Reading a nanobody's interface with a radical SAM protein

The starting design is a nanobody set against a largely helical surface of a radical SAM protein from the TACK group, possibly a single domain of it. Every structure and outcome here is a computed prediction, and none is a laboratory measurement.

Target sequence: MGTGERWSVGPDVVRLARKLALGCRLYFSGDALNSEGRKLFEEMARKLIYEHPELKGVVTRARRNPTLCNVLKVLERVLGEEAEKLVREGVEGPYAW

Starting nanobody: QVQLQESGGGLVQPGGSLRLSCAASGRISSDYFTSWFRQAPGKEREFVAVASWNLRNIFYADSVQGRFTVSRDDAKNTVYLQMNSLKPEDTAVYYCAIPDFDVSTGLYAYWGQGTQVTVSS

The two are predicted to dock like this:
């Protein structure tokens, strides 16, 4: 499932993943990563694959086609359920609660 | 740890301009982005703008696009929101905020106290 993978992910990877998720309005143009988003994603992805080579497949798909959907699949492996919540907050802003 | 202070609000007529400042007392790393939010009385807080530290990526809410501009002064550790062509609907308390990516909840962990902008005849 990926839960064990989340708890074993290094703090730098987690930090970068959170930045990409919360900052989705900055890092995507239309449906795909923009130039700054690709830089951030690649920094995260390199560290992630070093720690978890088994994730190379999902990372490679996002590298080749960096839509929000494909990037979110990588982010979910790092952050679990937090990934979608952060992306929603990044798009809509913080709720009153 | 970062402390933020907004300033530059005030009373202005429709069509006028104001420049808000968001000064940081701690170090803002190039790893962070800064967001502006506003809250009118009786309304939920709403997103205004977000900008990467190097300003290569900036996103504005549709309601302010083309009228508001984010800029930054590295020497003063300050982010600015230039507000032009102001309308009564821009009346709100404006907040700047910075995320803390080391915590999973409340990611916009650092907020200023807010500065009041009033656009009125």
């Amino acid at each position: 499932m990926g839960t064990g993978e989340r708890w074993s992910v290094g703090p730098d990877v987690v930090r970068l993943a959170r930045k990409l998720a919360l900052g989705c309005r900055l890092y995507f143009s239309g449906d795909a990563l923009n130039s700054e988003g690709r830089k951030l994603f690649e920094e995260m992805a390199r560290k992630l694959i070093y720690e978890h080579p088994e994730l190379k497949g999902v990372v490679t798909r996002a590298r080749r086609n960096p839509t929000l959907c494909n990037v979110l699949k990588v982010l979910e492996r790092v952050l679990g359920e937090e990934a979608e919540k952060l992306v929603r907050e990044g798009v809509e802003g913080p709720y009153a609660w | 740890q970062v402390q933020l202070q907004e300033s530059g609000g005030g009373l202005v007529q429709p069509g006028g301009s104001l420049r808000l400042s968001c000064a940081a007392s701690g170090r803002i790393s190039s790893d962070y982005f800064t967001s502006w939010f506003r809250q009118a009385p009786g309304k939920e807080r709403e997103f205004v703008a977000v900008a990467s530290w190097n300003l290569r990526n900036i996103f504005y809410a549709d309601s302010v696009q083309g009228r508001f501009t984010v800029s930054r002064d590295d020497a003063k550790n300050t982010v600015y929101l230039q507000m032009n062509s102001l309308k009564p609907e821009d009346t709100a308390v404006y907040y700047c905020a910075i995320p803390d990516f080391d915590v999973s909840t409340g990611l916009y962990a650092y907020w200023g106290q807010g500065t009041q902008v009033t656009v009125s005849s």

Residues are numbered sequentially along each chain, not by an antibody scheme, and replacements are always in the binder. The binder's Phe33, Val50, Pro99, Phe101, Leu107 and Tyr108 gather around the target's Leu22 and Leu26. Its Asp31 and Asp102 form salt bridges with target Arg15. Its Phe47 and Phe59 lie against target Arg25, while Phe37 and Trp111 meet Pro94 in the target's terminal loop.

1. In what direction, if any, would valine in place of Thr105 move predicted binding? In neither, so the starting design stays. This CDR3 position makes no steady contact with the target before or after, which probably explains why trading a hydroxyl for a methyl goes unnoticed.

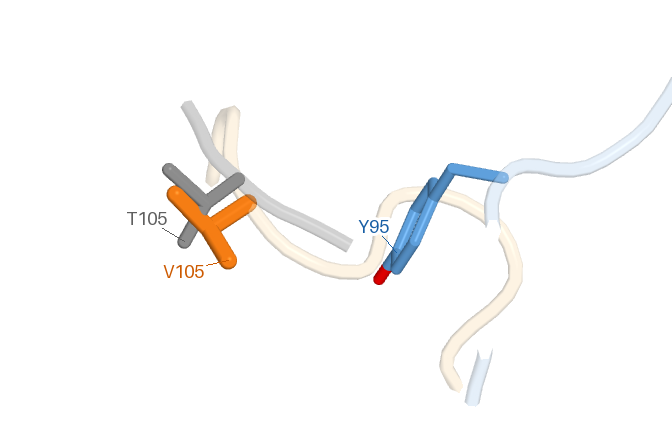
Valine in place of Thr105 near target Tyr95, with the old side chain gray, the new one orange and target residues blue. In every panel, a dashed line is a polar contact in that particular model; some don't hold up in repeat predictions, and the text doesn't count them.

2. True or false: glutamate in place of Asp31, glycine in place of Ser52 and valine in place of Ile58 would favor binding. False; predicted binding is about the same, and nothing is kept. Glu31 preserves CDR1's salt bridge to target Arg15 and backbone hydrogen bond to Lys19. The two CDR2 positions only graze target Leu26 in either form.

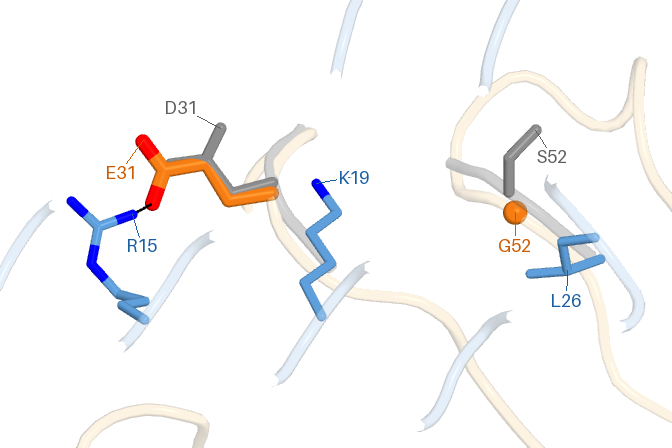
Glutamate in place of Asp31 and glycine in place of Ser52, with target Arg15, Lys19 and Leu26.

3. Does aspartate in place of Val103 leave predicted binding intact? Yes, essentially untouched, and it is not adopted. Valine in CDR3 merely brushes target Arg18, whereas aspartate gains a backbone hydrogen bond to it. A new bond need not bring a net gain.

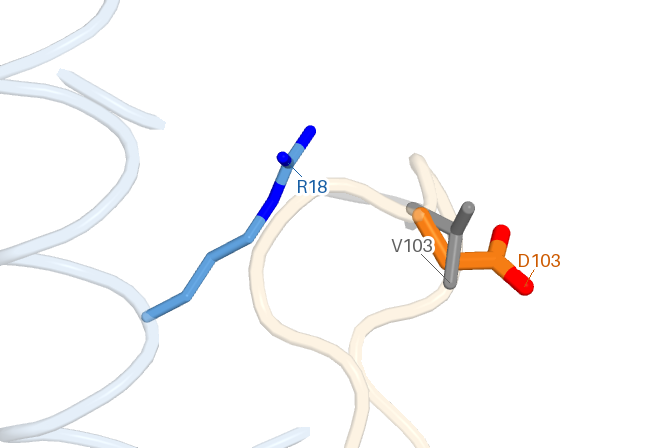
Aspartate in place of Val103, with target Arg18.

4. Which way would glutamine in place of Phe101, glutamate in place of Asp102 and glutamine in place of Val103 move predicted binding? Downward, with no reliable pose, so they are dropped. Phe101 had rested against the target's Arg15, Arg18, Lys19 and Leu22. Long basic side chains offer greasy stems to a ring, so its loss is a plausible cause, though the candidate does not isolate it.

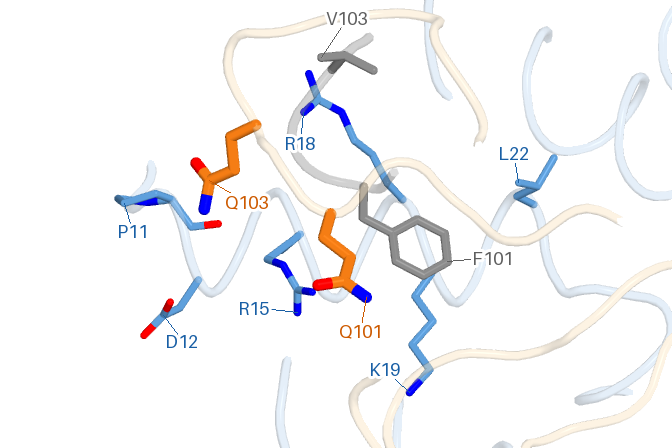
Glutamine in place of Phe101 and Val103, laid onto the earlier pose, with target Arg15, Arg18, Lys19 and Leu22.

5. True or false: leucine in place of Asp31, asparagine in place of Phe33 and glutamate in place of Asp102 would favor binding. False; predicted binding falls sharply, and the candidate, with no trustworthy pose, is discarded. It gives up Asp31's salt bridge to target Arg15 and the ring covering target Leu22, Gly23 and Leu26. Either loss could matter.

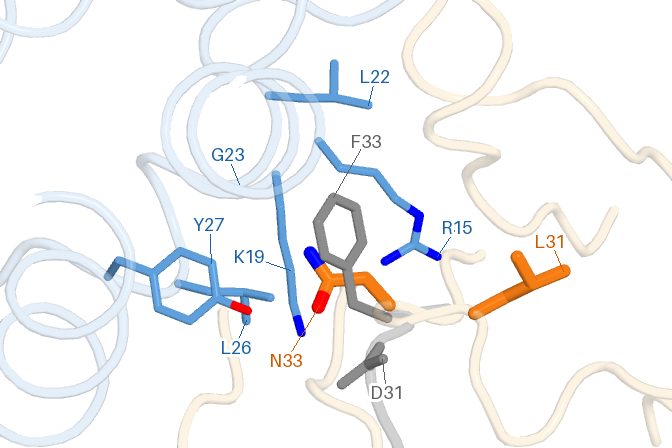
Asparagine in place of Phe33 and leucine in place of Asp31, laid onto the earlier pose, with target Arg15, Lys19, Leu22 and Leu26.

6. Do phenylalanine in place of Asn57 and serine in place of Tyr108 leave predicted binding intact? No, they impair it and are not kept. The pose becomes uncertain. Asn57 in CDR2 had hydrogen-bonded to the backbone of target Leu26, which a phenyl ring cannot do. Serine is probably too small to cover target Leu22 and Pro94 as Tyr108 did.

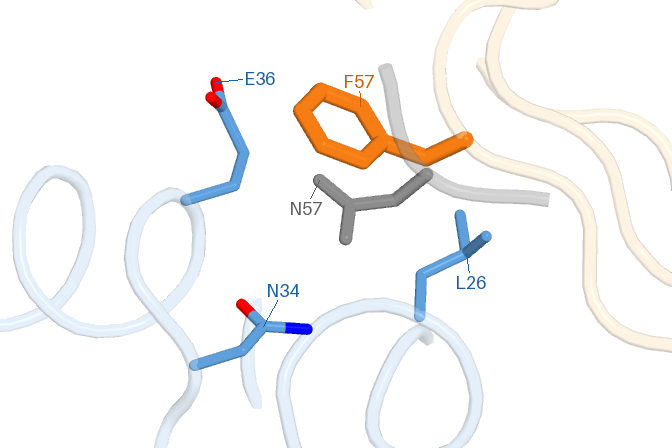
Phenylalanine in place of Asn57, with target Leu26, Asn34 and Glu36.

7. In what direction would alanine in place of Phe33, phenylalanine in place of Asn57 and aspartate in place of Val103 move predicted binding? Steeply downward; no dependable pose emerges, and the candidate is set aside. Asp103 was harmless alone, so suspicion falls on the other two, which strip a ring from the target's leucine patch and put one where a polar side chain sat.

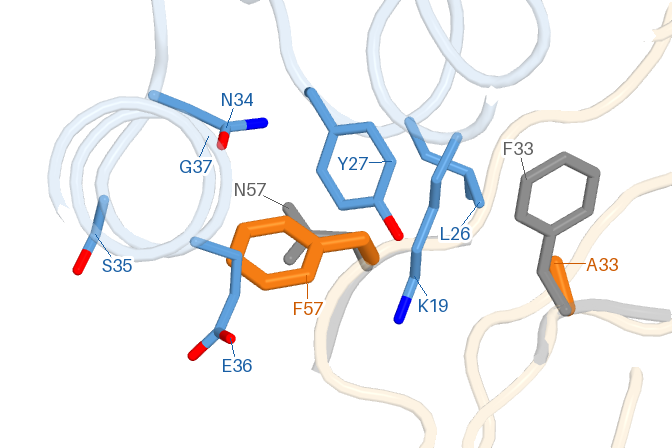
Phenylalanine in place of Asn57 and alanine in place of Phe33, laid onto the earlier pose, with target Leu26, Tyr27 and Glu36.

8. True or false: threonine in place of Val103 would favor binding. False; predicted binding is unaffected, and valine stays. The two are similar in shape and both just skim target Arg18, suggesting that this position tolerates polarity.

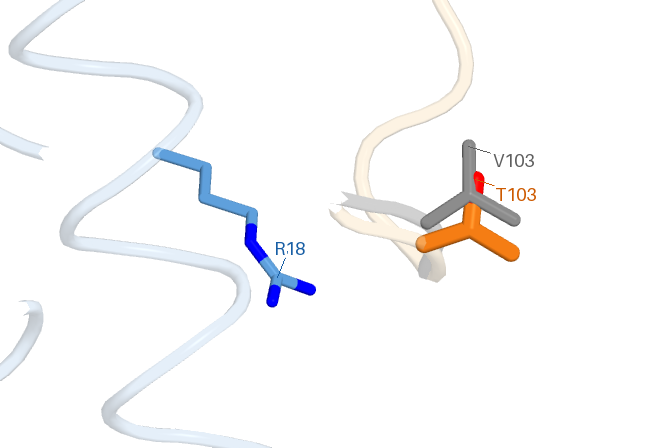
Threonine in place of Val103, with target Arg18.

9. Does glutamate in place of Arg56 leave predicted binding intact? Yes, essentially unchanged, and it is not carried forward. Arginine in CDR2 hardly reached target Glu36. Glutamate puts a like charge nearby, and the binder's Asn57 loses its hydrogen bond to target Leu26, yet neither seems costly. That bond is therefore a weak explanation for candidates 6 and 7.

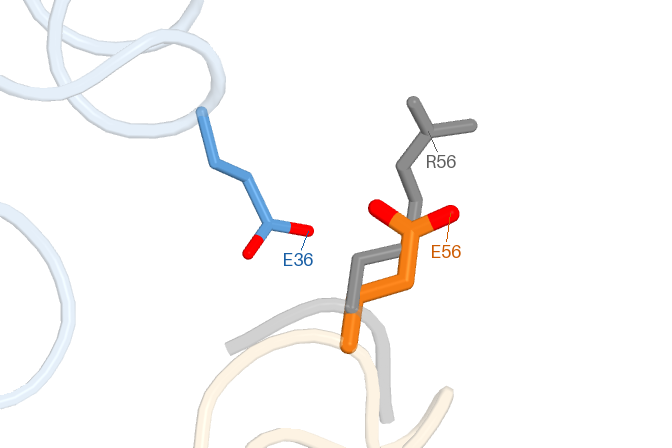
Glutamate in place of Arg56, with target Glu36.

10. Which way would arginine in place of Asp31, asparagine in place of Arg56 and arginine in place of Leu107 move predicted binding? Far downward, with no credible pose, so the starting design remains. Arg31 would face the target's positive Arg15 and Lys19, and Arg107 would bring charge to where leucine touched target Leu22 and Leu86. Both look unfavorable, but their effects cannot be separated.

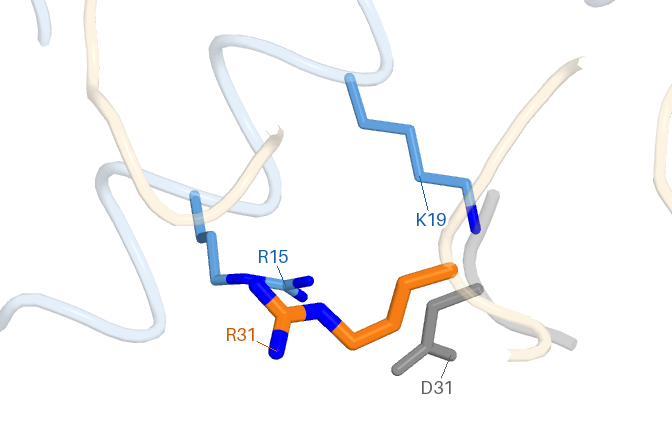
Arginine in place of Asp31, laid onto the earlier pose, with target Arg15 and Lys19.

11. True or false: isoleucine in place of Pro99 and valine in place of Thr105 would favor binding. True in the prediction, and this becomes the best design so far. Pro99 in CDR3 touched target Leu22, while Ile99 reaches Tyr95. The binder's Phe37 also gains Tyr95, and its Phe33 gains target Lys19 and Tyr27. This wider nonpolar contact seems to outweigh losing Asp102's salt bridge and the backbone hydrogen bonds of Asp31 and Phe101. Val105 made no difference alone, so Ile99 is the likely cause.

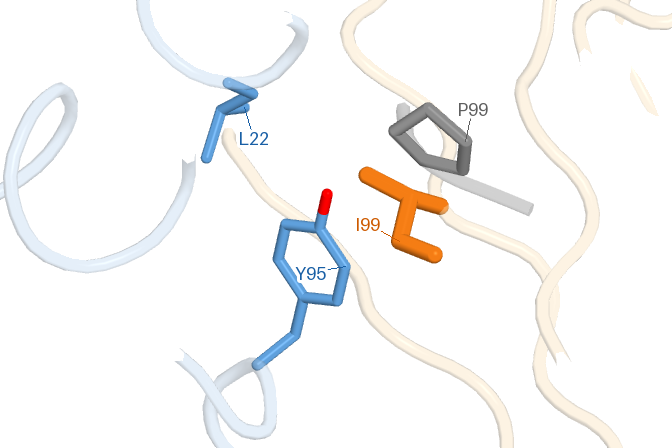
Isoleucine in place of Pro99, with target Leu22 and Tyr95.

12. Do threonine in place of Ser52, phenylalanine in place of Asn57 and aspartate in place of Ala109 leave predicted binding intact? No, they weaken it and are dropped. Thr52 makes only glancing contact, and Phe57 keeps target Glu36 but loses Leu26. Asp109 in CDR3 sits near the like-charged target Glu89. Despite new contacts elsewhere, the binder's Phe37 leaves target Pro94 and Tyr95. Repulsion and lost packing may both contribute.

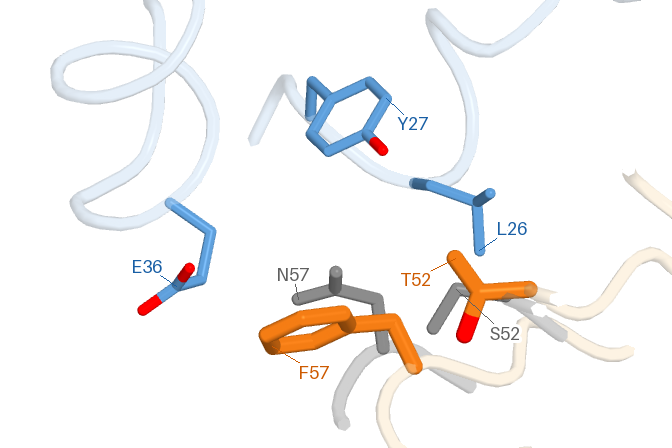
Phenylalanine in place of Asn57 and threonine in place of Ser52, with target Leu26, Tyr27 and Glu36.

13. In what direction, if any, would tyrosine in place of Asp102 and leucine in place of Val103 move predicted binding? It stays put, and neither is kept. Asp102 had no steady contact, whereas tyrosine meets target Pro11 and hydrogen-bonds to Asp12, Arg15 and Arg18. Position 103 trades target Pro11 and Arg15 for a backbone bond to Arg18. However, the pose shifts, pulling the binder's Phe33 off target Leu22 and its Phe37 off Pro94 and Tyr95. Gains and losses apparently cancel.

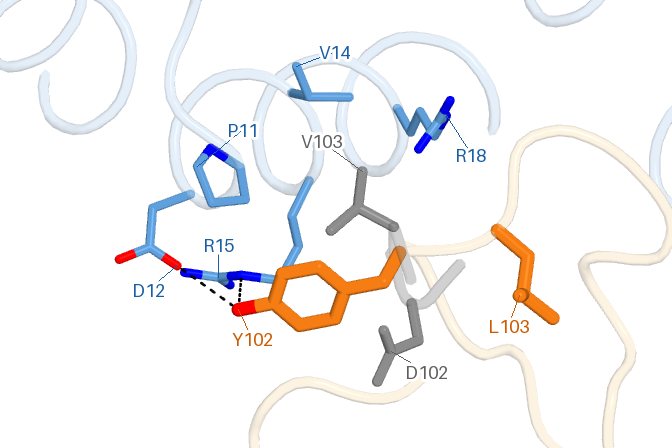
Leucine in place of Val103 and tyrosine in place of Asp102, with target Pro11, Asp12, Arg15 and Arg18.

14. True or false: proline in place of Asn54 would favor binding. True, as modelled, making this the best design so far. The contacts do not explain it: neither residue steadily touches the target, and the binder's Asn57 even loses target Glu36. Proline may stiffen CDR2 in a useful shape, but that is conjecture.

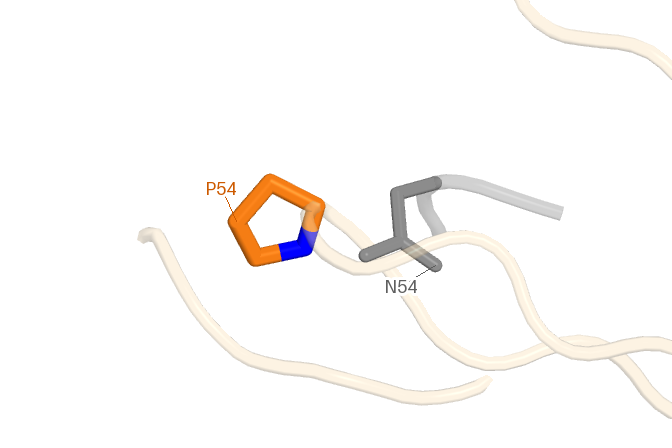
Proline in place of Asn54, with no target residue close enough to draw.

15. Do glutamine in place of Phe101, tryptophan in place of Val103 and lysine in place of Tyr108 leave predicted binding intact? No, they impair it severely and are discarded. Phe101 spanned target Arg15, Arg18 and Lys19, while glutamine holds only Arg15, albeit with a hydrogen bond to its backbone. Trp103 moves from target Pro11 to Arg15, and Lys108 abandons target Leu22 and Leu86. A ring at 103 does not appear to compensate for those removed.

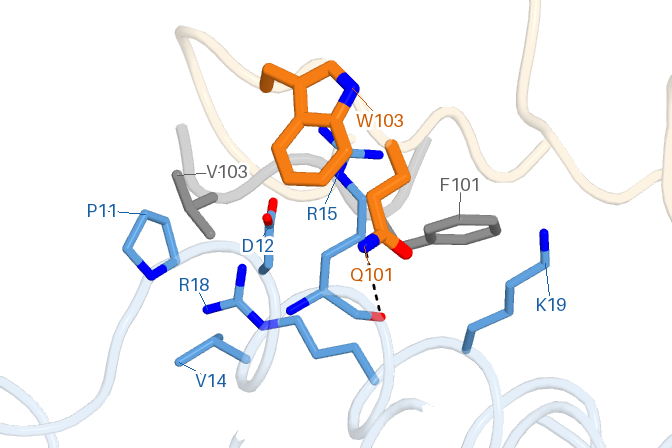
Glutamine in place of Phe101 and tryptophan in place of Val103, with target Pro11, Arg15, Arg18 and Lys19.

16. Which way would isoleucine in place of Val50, phenylalanine in place of Gly106 and valine in place of Leu107 move predicted binding? Upward, and all three join the best design so far. Val50 in CDR2 touched target Arg25 and Leu26, and isoleucine keeps only Leu26. Positions 106 and 107 make no steady contact before or after. A snugger fit or a better-shaped CDR3 is possible, but the contacts do not show which replacement helps.

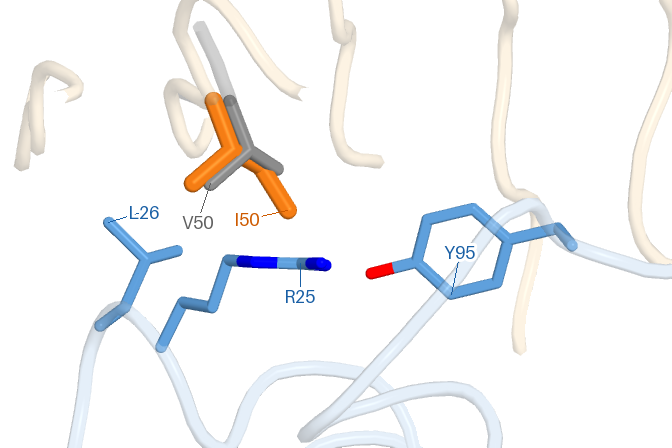
Isoleucine in place of Val50, with target Arg25, Leu26 and Tyr95.

17. True or false: leucine in place of Asp102 would favor binding. False; predicted binding drops greatly, so aspartate stays. Leucine lies against target Arg15, which aspartate only brushed. Farther off, though, the binder's Tyr108 loses target Lys85 and Glu89, and its Trp111 loses Tyr95. Tyrosine was tolerated here in candidate 13, so charge alone is an unlikely explanation. Leucine may instead disturb how CDR3 sits.

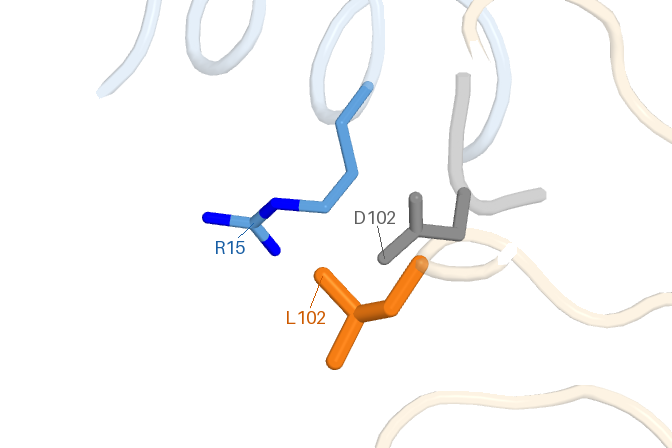
Leucine in place of Asp102, with target Arg15.

18. Does arginine in place of Ile50 leave predicted binding intact? No, it does great harm and is not kept. Arginine still touches target Leu26 and adds hydrogen bonds to the backbones of Leu22 and Gly90. But the binder's Phe37 and Ile99 lose target Tyr95, and its Phe33 loses Tyr27. A long, charged side chain probably disrupts the nonpolar center that valine and isoleucine suit.

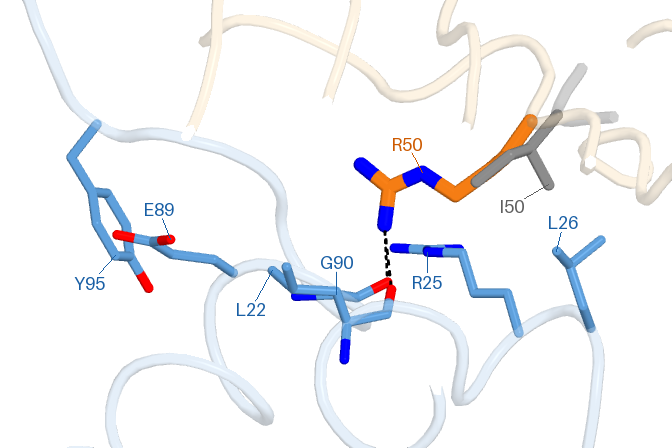
Arginine in place of Ile50, with target Leu22, Leu26, Gly90 and Tyr95.

19. In what direction would glycine in place of Asp31 and leucine in place of Asp102 move predicted binding? Sharply downward, with no reliable pose, and both are dropped. Glycine cannot keep Asp31's salt bridges to target Arg15 and Lys19. Leu102 was already very damaging alone, however, so glycine's share is unknown.

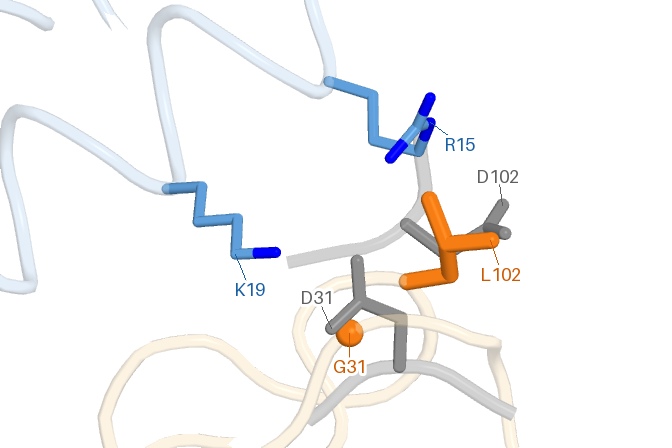
Glycine in place of Asp31 and leucine in place of Asp102, with target Arg15 and Lys19.

The best design overall is candidate 16, which carries Ile50, Pro54, Ile99, Val105, Phe106 and Val107. It has a confidently modelled interface and is predicted to bind far better than the start.

Final nanobody: QVQLQESGGGLVQPGGSLRLSCAASGRISSDYFTSWFRQAPGKEREFVAIASWPLRNIFYADSVQGRFTVSRDDAKNTVYLQMNSLKPEDTAVYYCAIIDFDVSVFVYAYWGQGTQVTVSS

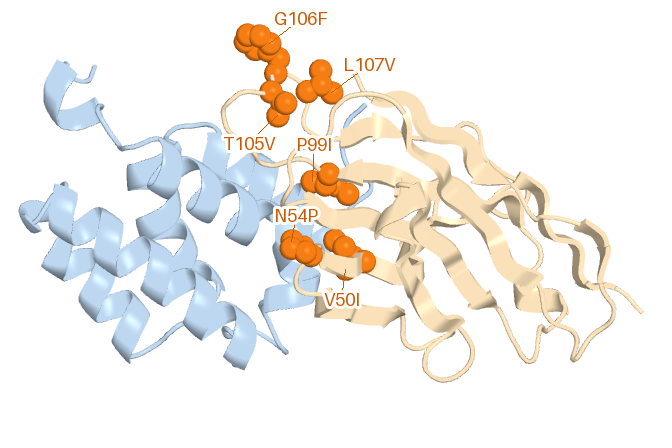
The final complex, with the target pale blue, the binder pale orange and side chains that differ from the start as orange spheres.

The predictions favor a broad nonpolar center against this target. The binder's Phe33, Ile50 and Ile99 cover the target's Leu22, Leu26, Tyr27 and Tyr95. Its framework residues Phe37, Arg45 and Trp111 hold the target's terminal loop, and Phe47 and Phe59 flank target Arg25, although none of these five was varied. Around that center, the favored binder has an acid at 31 facing target Arg15 and Lys19, a ring at 101 across the stems of Arg15, Arg18 and Lys19, and tyrosine at 108, which touches target Leu22 and Leu86 while hydrogen-bonding to Lys85 and Glu89. Proline at binder position 54 helps without steady contact, and positions 56, 103 and 105 tolerate some change.

The clearest things to avoid in the binder are arginine at 50 and leucine at 102. On weaker evidence from combined replacements, the predictions also disfavor removing the acid at 31 or the rings at 33, 101 and 108, placing phenylalanine at 57, and bringing an acid near target Glu89. New hydrogen bonds bring no predicted gain when they come at the expense of the central packing.